The target is cobyric acid synthase from Cyanophyceae, possibly a single domain of it.

Target sequence: MPRISNFTDFDPLESEPSVGINYVNPKNDLGRPDAVIIPGTKTSILDLLFLQKTGMAEAIHNYAIGGGTVLGICGGYQILGQMVADPEGFEGHAGRYQGLGLLPIKTVITGQKVARQRQVTSNYPQMGLPINGFEIHQGRSRVEITAMGTEKQEYQPLFDDINLGLVDKCQSVWGTYLHGIFDNGPWRRAWLNRLRQQRGLQSLPTGVGNYEEQREQILDAIANDVEQHLDLTSLL

Starting minibinder: MLSVEELAEALRDRARDTDTSPSELNAAVTAALFPDTLRIHVMLFGEDADEVILDRAARRLRRRREREQ

The predicted pose of the binder on its target:
Amino acid sequence: MPRISNFTDFDPLESEPSVGINYVNPKNDLGRPDAVIIPGTKTSILDLLFLQKTGMAEAIHNYAIGGGTVLGICGGYQILGQMVADPEGFEGHAGRYQGLGLLPIKTVITGQKVARQRQVTSNYPQMGLPINGFEIHQGRSRVEITAMGTEKQEYQPLFDDINLGLVDKCQSVWGTYLHGIFDNGPWRRAWLNRLRQQRGLQSLPTGVGNYEEQREQILDAIANDVEQHLDLTSLL
Amino acid sequence: MLSVEELAEALRDRARDTDTSPSELNAAVTAALFPDTLRIHVMLFGEDADEVILDRAARRLRRRREREQ
């Protein structure tokens, strides 16, 4: 069974006539995509180690440095950072692991799960768009910025809450703890239009509605996750 | 019209015949049939990832053919 917990995060992209989703096994060639997504799983450290073992981590890093668009969701956001630590071994591999180094965050896996609905406002790719989704994760991430002489590494918050996501100064690498980001129609189109512009394609309208299947599928995923992480056997 | 399962099997057979991975084959088919489509690659982890890749590729091809009819 694949470790991606569900595909519903990408259903809105799959429904876009201008988008083709290609799922890639890290053992295989990255190819020449317009964007790369590292999804969330329940095992961020195993996924990171597998990306490193297969050479895909280096391929993704080189793609991003060359100006490619790379994003990470939940565990994928953690993987894009500088370091992921699991000092108590909640994911079965106690230790500290170097991330891909594409975003200036360090993450500690804690065992305390965050699962909550969020309503926030976007800062990227377009300011002021309303965003709904669910924050689901088991790590705490801290932003660490280093100023370097006459050249600075910059970032900005993805939303009006810096703890929920970041984008780099080149505006091509970003990550978030928010599941359901692509369900937000105007935001999804604004982001896709950045990719379309890079390809020399005409922009599509951004005044579209949100993805209608989002609510039911997200609620089912959350309910299953709650049942797995709460002892509900006494209620049966 | 071929079912998703029949499309997935055909993609698997073609990947085997050409000695290419399922995701490489899907990417090539997408580029050939839908050249103005953005190609978004999503990492898929797990021991049965190749089977899931074939199933998702077949579903996408069927949906796009239905839209273009």

Nothing here has been tested at the bench: all structures and all changes in binding are a model's predictions.

## Step 1: position 23

What does S to T at position 23, in the binder's second helix, do? Predicted affinity is about the same, so serine stays. Serine's backbone hydrogen-bonds to target N22, while threonine bonds to target N28 and the backbone of N25. Both rest against target V24, and the exchange may simply balance out.

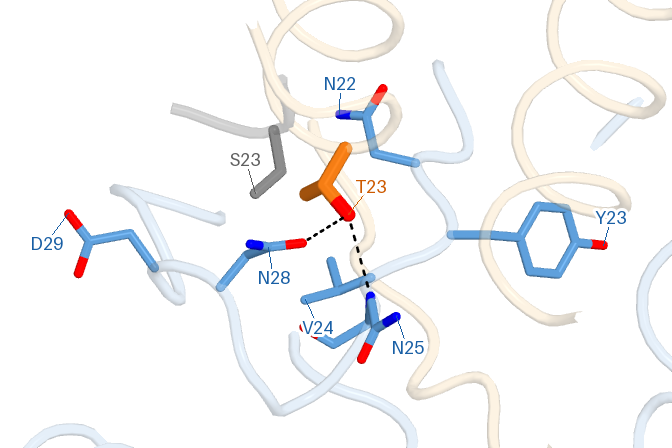
S to T at position 23 near target N22, V24, N25 and N28, with the old side chain gray, the new one orange and the target blue. Throughout, dashed lines are the polar contacts of just the one model drawn; a bond that most other predictions lack is treated as absent in the text.

## Step 2: position 67

Does R to F at position 67, near the binder's C terminus, matter? The variant is level by the score and is set aside. Arginine lies against target P17, while phenylalanine finds no lasting partner, suggesting that this contact is worth little.

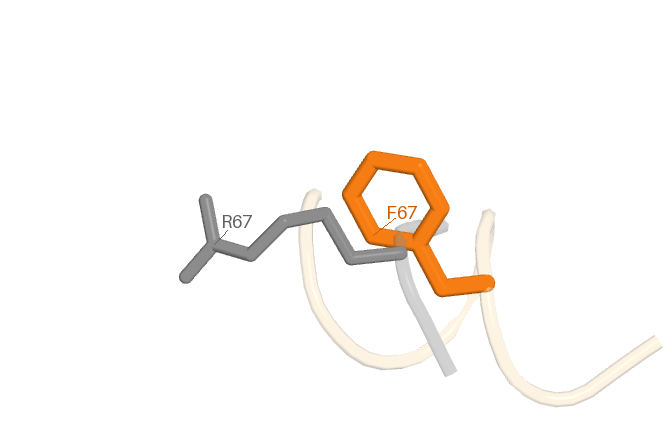
R to F at position 67, with the old binder overlaid on the new pose and no target residue near enough to draw.

## Step 3: position 45

How about F to R at position 45, in the loop after the binder's strand? Predicted affinity is lower, and phenylalanine stays. Its ring nestles among target R3, P26, P39, T41, D47, F50 and L51. Arginine gains a salt bridge to D47 and a hydrogen bond to target T43, but abandons the prolines and L51. Polar bonds apparently cannot repay the lost nonpolar packing.

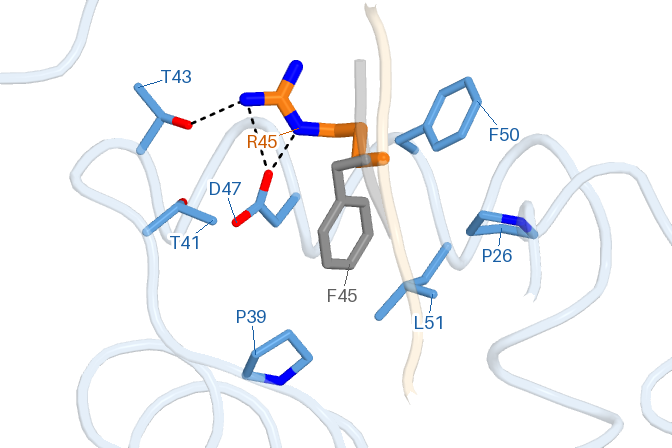
F to R at position 45, with target P26, P39, T43, D47, F50 and L51.

## Step 4: position 38

What follows from L to M at position 38, where the binder's strand begins? Predicted affinity hardly moves, so leucine remains. Methionine keeps the backbone hydrogen bonds to target S18 and G20 and trades contact with target L192 for R199. A flexible nonpolar chain seems a fair substitute.

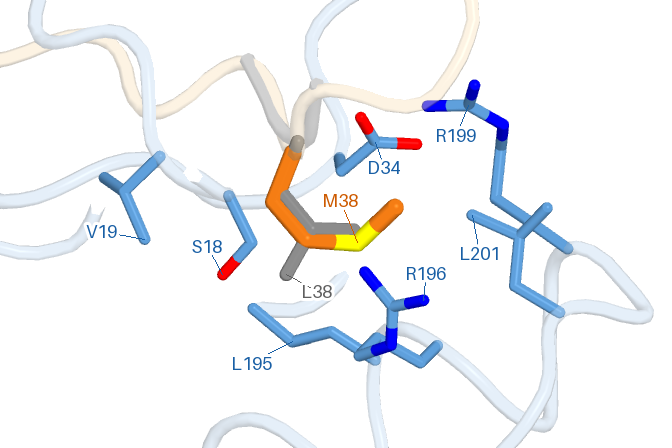
L to M at position 38, with target S18, L195, R196 and R199.

## Step 5: position 42

And V to A at position 42, within the strand? The variant is far inferior by the score and is dropped, with no reliable pose to inspect. Valine sits among target F10, I21, Y23, I37 and P39, so removing its methyl groups probably leaves a hydrophobic cavity.

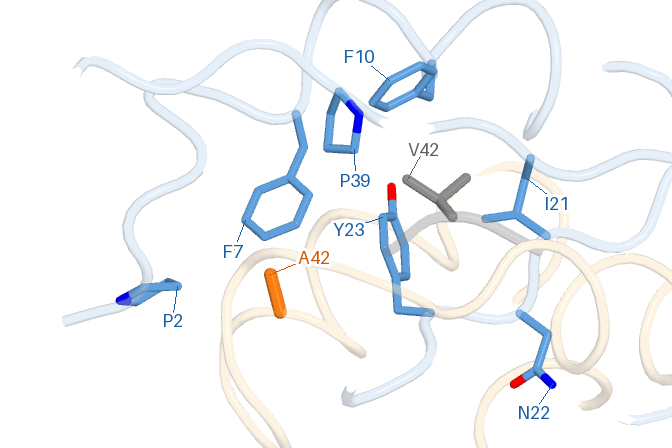
V to A at position 42, overlaid on the earlier pose, with target F10, I21, Y23 and P39.

## Step 6: position 67

What does R to N at position 67 bring? Predicted affinity is essentially unchanged, and arginine stays. The short polar asparagine gives up target P17 and finds no stable contact instead, at no evident cost.

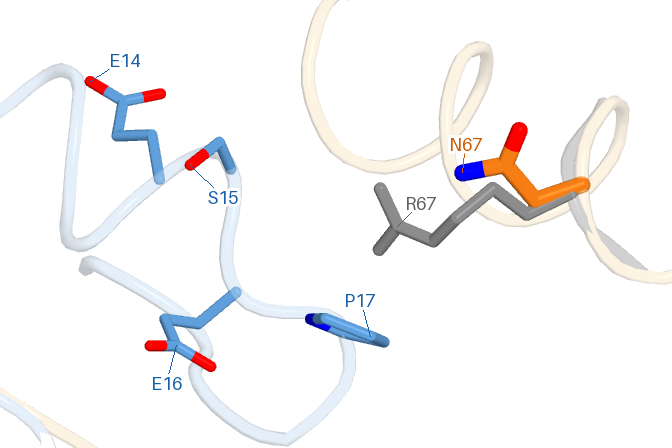
R to N at position 67, with target E14, S15, E16 and P17.

## Step 7: position 67

And R to H at position 67? It too is comparable by the score and is not kept. Histidine also leaves target P17. With such different side chains performing alike, this helix end probably contributes little.

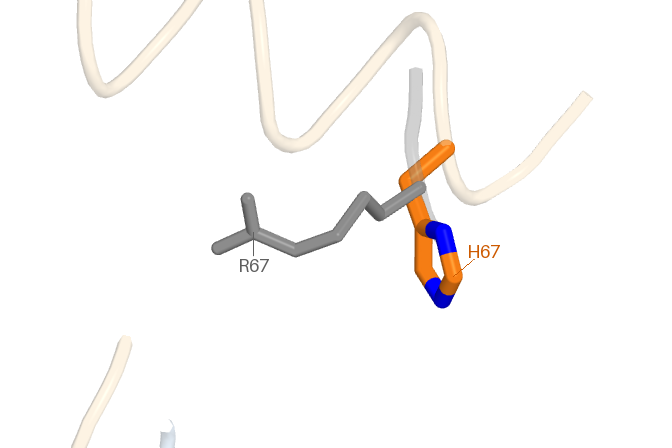
R to H at position 67, with the old binder overlaid on the new pose and no target residue within drawing range.

## Step 8: position 38

How does L to F at position 38 fare? Predicted affinity holds steady, so the working design keeps leucine. Phenylalanine preserves the backbone pairing, loses target L192 and leans on target S18 and R199. The site evidently has room for a ring without rewarding it.

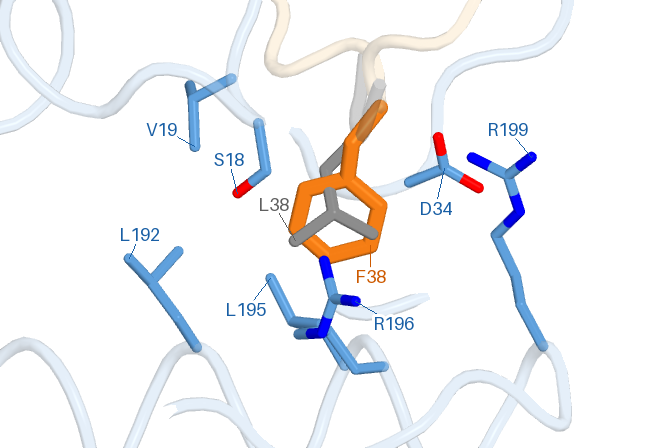
L to F at position 38, with target S18, L192, L195 and R199.

## Step 9: positions 37, 41 and 45

What if T to G at position 37, H to A at position 41 and F to Y at position 45 come together? Predicted affinity is higher, and all three enter the working design.

Glycine, just before the strand, sheds threonine's packing against target S18 and V19 but retains the backbone bond to target R199. Alanine, in the strand, loses histidine's hydrogen bonds to target N22 and L30 while still pairing with target A35 and I37. Tyrosine keeps most of the ring's contacts, though not target R3 or F50. These losses do not explain the gain, and no single replacement can take the credit.

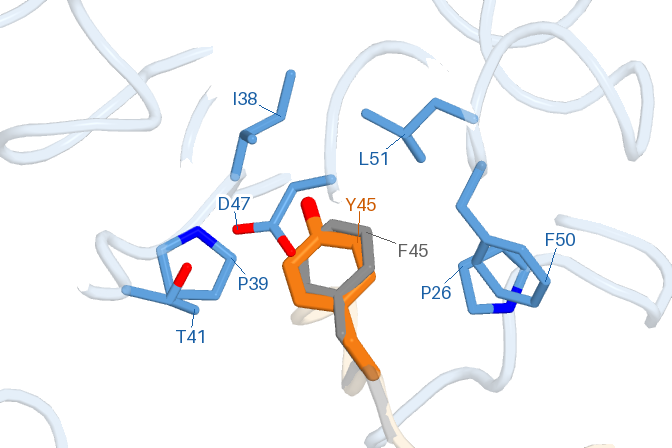
F to Y at position 45, with target P26, P39, T41, D47 and L51.

## Step 10: position 44

What comes of L to A at position 44, just past the strand? The result is superior by the score, and alanine is carried forward. It loses leucine's contact with target Y23 but still touches target F7 and pairs with the backbone of target V24. Binder V42 now reaches F7 too, so the smaller residue may let its neighbor settle in.

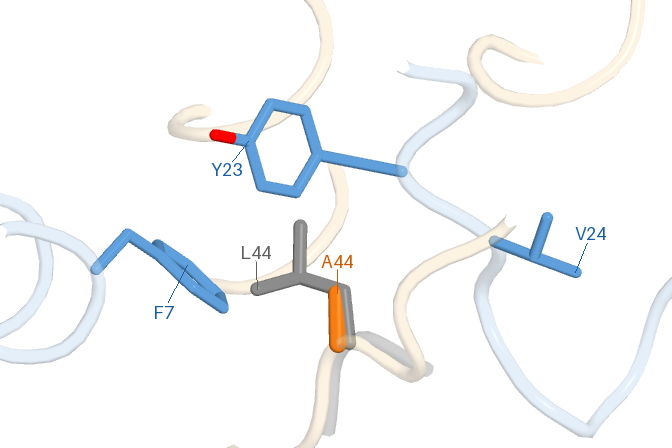
L to A at position 44, with target F7, Y23 and V24.

## Step 11: position 38

Does L to I at position 38 make a difference? Predicted affinity is lower, so leucine is retained. Isoleucine keeps the backbone bonds but loses target V19 and L192. Methionine and phenylalanine gave up L192 without penalty, so the cause may instead be isoleucine's branch beside the backbone, or its failure to reach target R199 as they did.

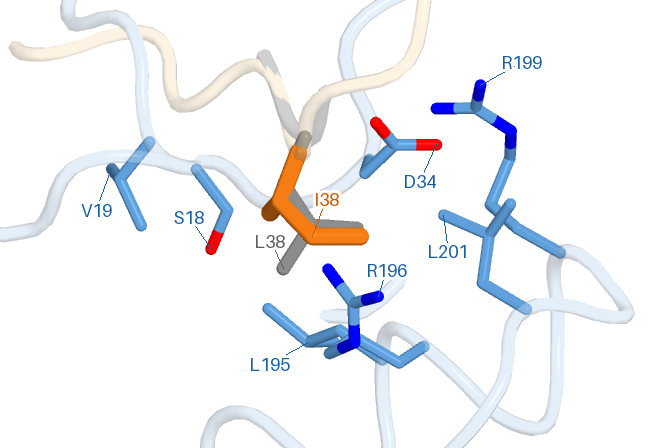
L to I at position 38, with target V19, D34, L195 and R196.

## Step 12: position 50

What happens with D to T at position 50, in the binder's third helix? Predicted affinity is much lower, no dependable pose emerges, and aspartate stays. It hydrogen-bonds to target N25, which uncharged threonine may be unable to match, though that alone hardly explains so large a drop.

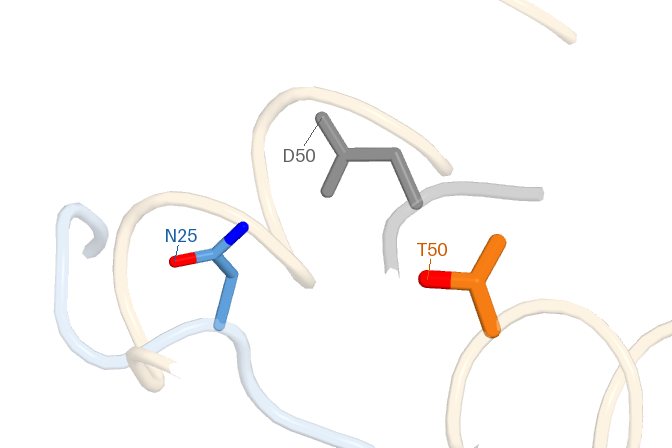
D to T at position 50, overlaid on the earlier pose, with target N25.

## Step 13: position 41

What about A to G at position 41? The two are about equal by the score, and alanine remains. Glycine loses the contact with target P33 but keeps the main-chain bonds to target A35 and I37, which seem to be what counts here.

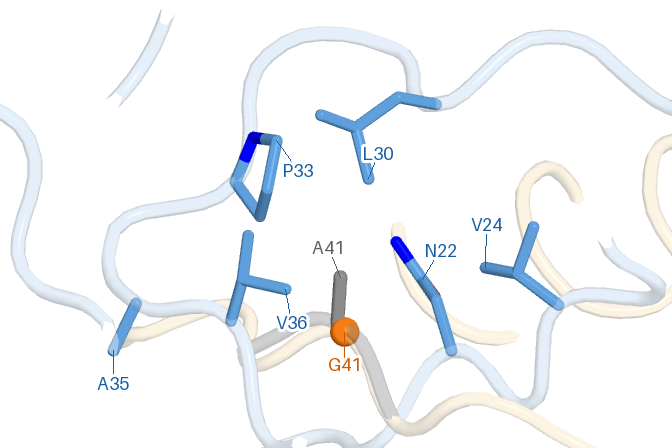
A to G at position 41, with target P33, A35 and V36.

## Step 14: position 45

Where does Y to D at position 45 lead? To a variant that is inferior by the score, so tyrosine stays. Aspartate touches target P26 and F50 but loses P39, T41 and L51, and brings a negative charge close to target D47. Since both charges have now fared worse, the pocket probably prefers an aromatic ring.

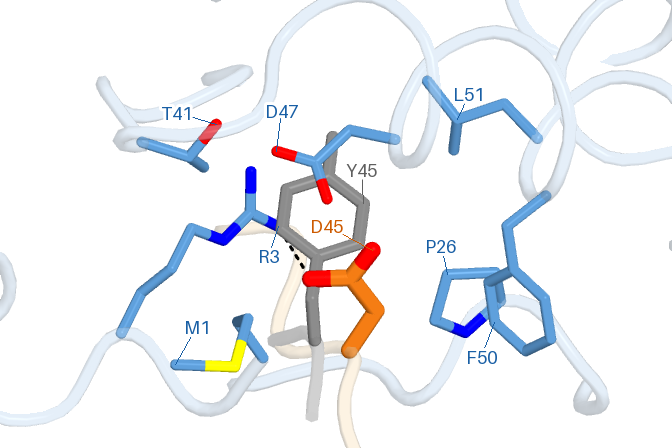
Y to D at position 45, with target P26, T41, D47, F50 and L51.

## Step 15: positions 40, 52 and 62

What is the joint effect of I to M at position 40, V to M at position 52 and R to P at position 62? Predicted affinity is far lower, the model cannot place the binder with confidence, and none is kept. In the working design, the strand's I40 fits against target V19, A35, I37 and W191, while the third helix's V52 meets target F7. Binder R62 has no lasting target contact, but proline could disrupt that helix. Any of these replacements might be responsible.

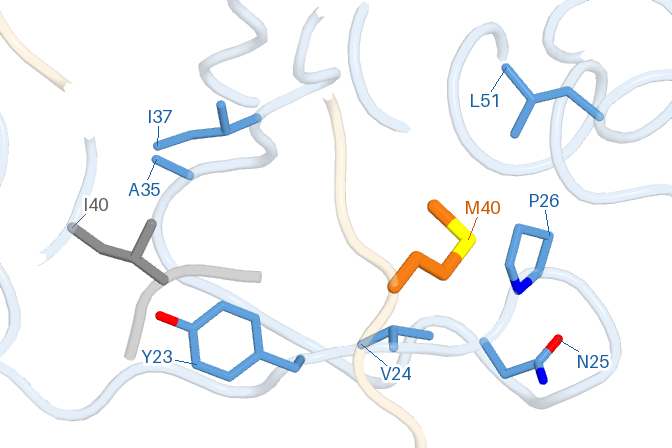
I to M at position 40, overlaid on the earlier pose, with target Y23, V24, A35 and I37.

## Step 16: position 23

What does S to T at position 23 do in the current working design? This time predicted affinity is higher, and threonine is adopted. Serine here already bonds to target N25 and N28, and threonine keeps those bonds while adding contact with target V24. Its methyl group may now be a pure addition, where in step 1 it came with an exchange of partners.

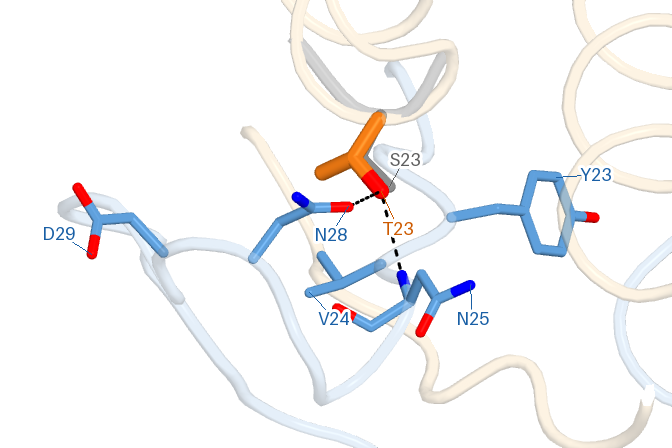
S to T at position 23, with target V24, N25 and N28.

## Step 17: position 37

And G to Q at position 37? The variant is greatly inferior by the score and lacks a trustworthy pose, so glycine stays. Glycine bonds to target R199 through its backbone. Glutamine may crowd the loop or alter its bend, but the starting design accommodated threonine, so the cause is uncertain.

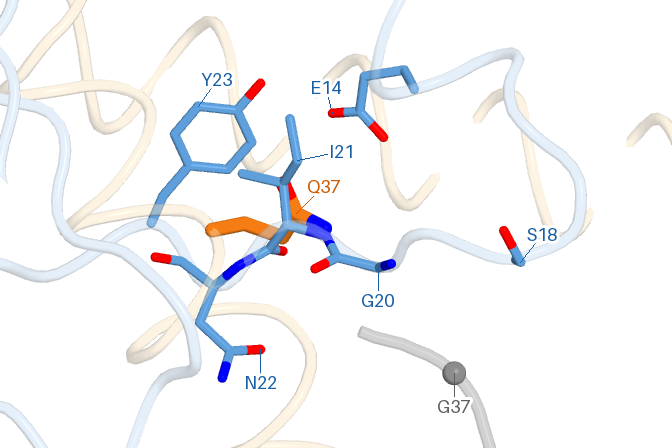
G to Q at position 37, overlaid on the earlier pose, with target S18, G20, I21 and N22.

## What the predictions favor

The best design comes from step 16. It carries T23, G37, A41, A44 and Y45, and its predicted affinity is much higher than the starting binder's.

Final sequence: MLSVEELAEALRDRARDTDTSPTELNAAVTAALFPDGLRIAVMAYGEDADEVILDRAARRLRRRREREQ

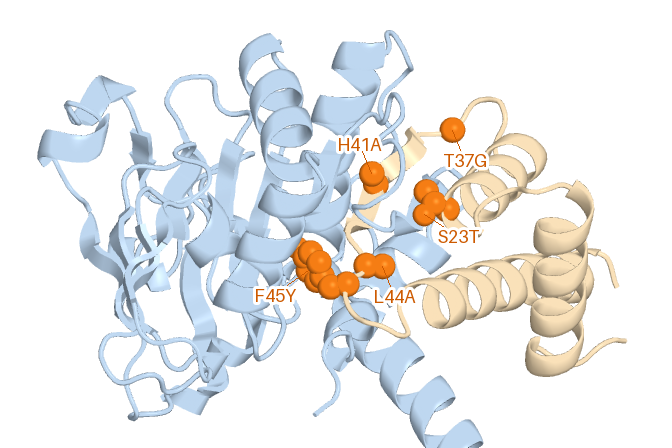
The final complex, with the target pale blue, the binder pale orange and the side chains that differ from the start as orange spheres.

The predictions favor a binder strand that pairs with target G20, N22 and V24 along one edge and D34 and I37 along the other. Hydrophobic binder residues anchor it: V42 above all among those tested, alongside I40, M43 and a leucine, methionine or phenylalanine at 38. They favor an aromatic ring at binder position 45, small residues at 37, 41 and 44, and, in this setting, threonine at 23.

On the binder's third helix, D50 is worth keeping and meets target N25 and K27 in the final model. Binder R56 and R60, never varied, form salt bridges to the target's acidic D11 and E14 patch, while position 67 is tolerant. The predictions argue against a charge at 45, alanine at 42, isoleucine at 38, threonine at 50 and glutamine at 37.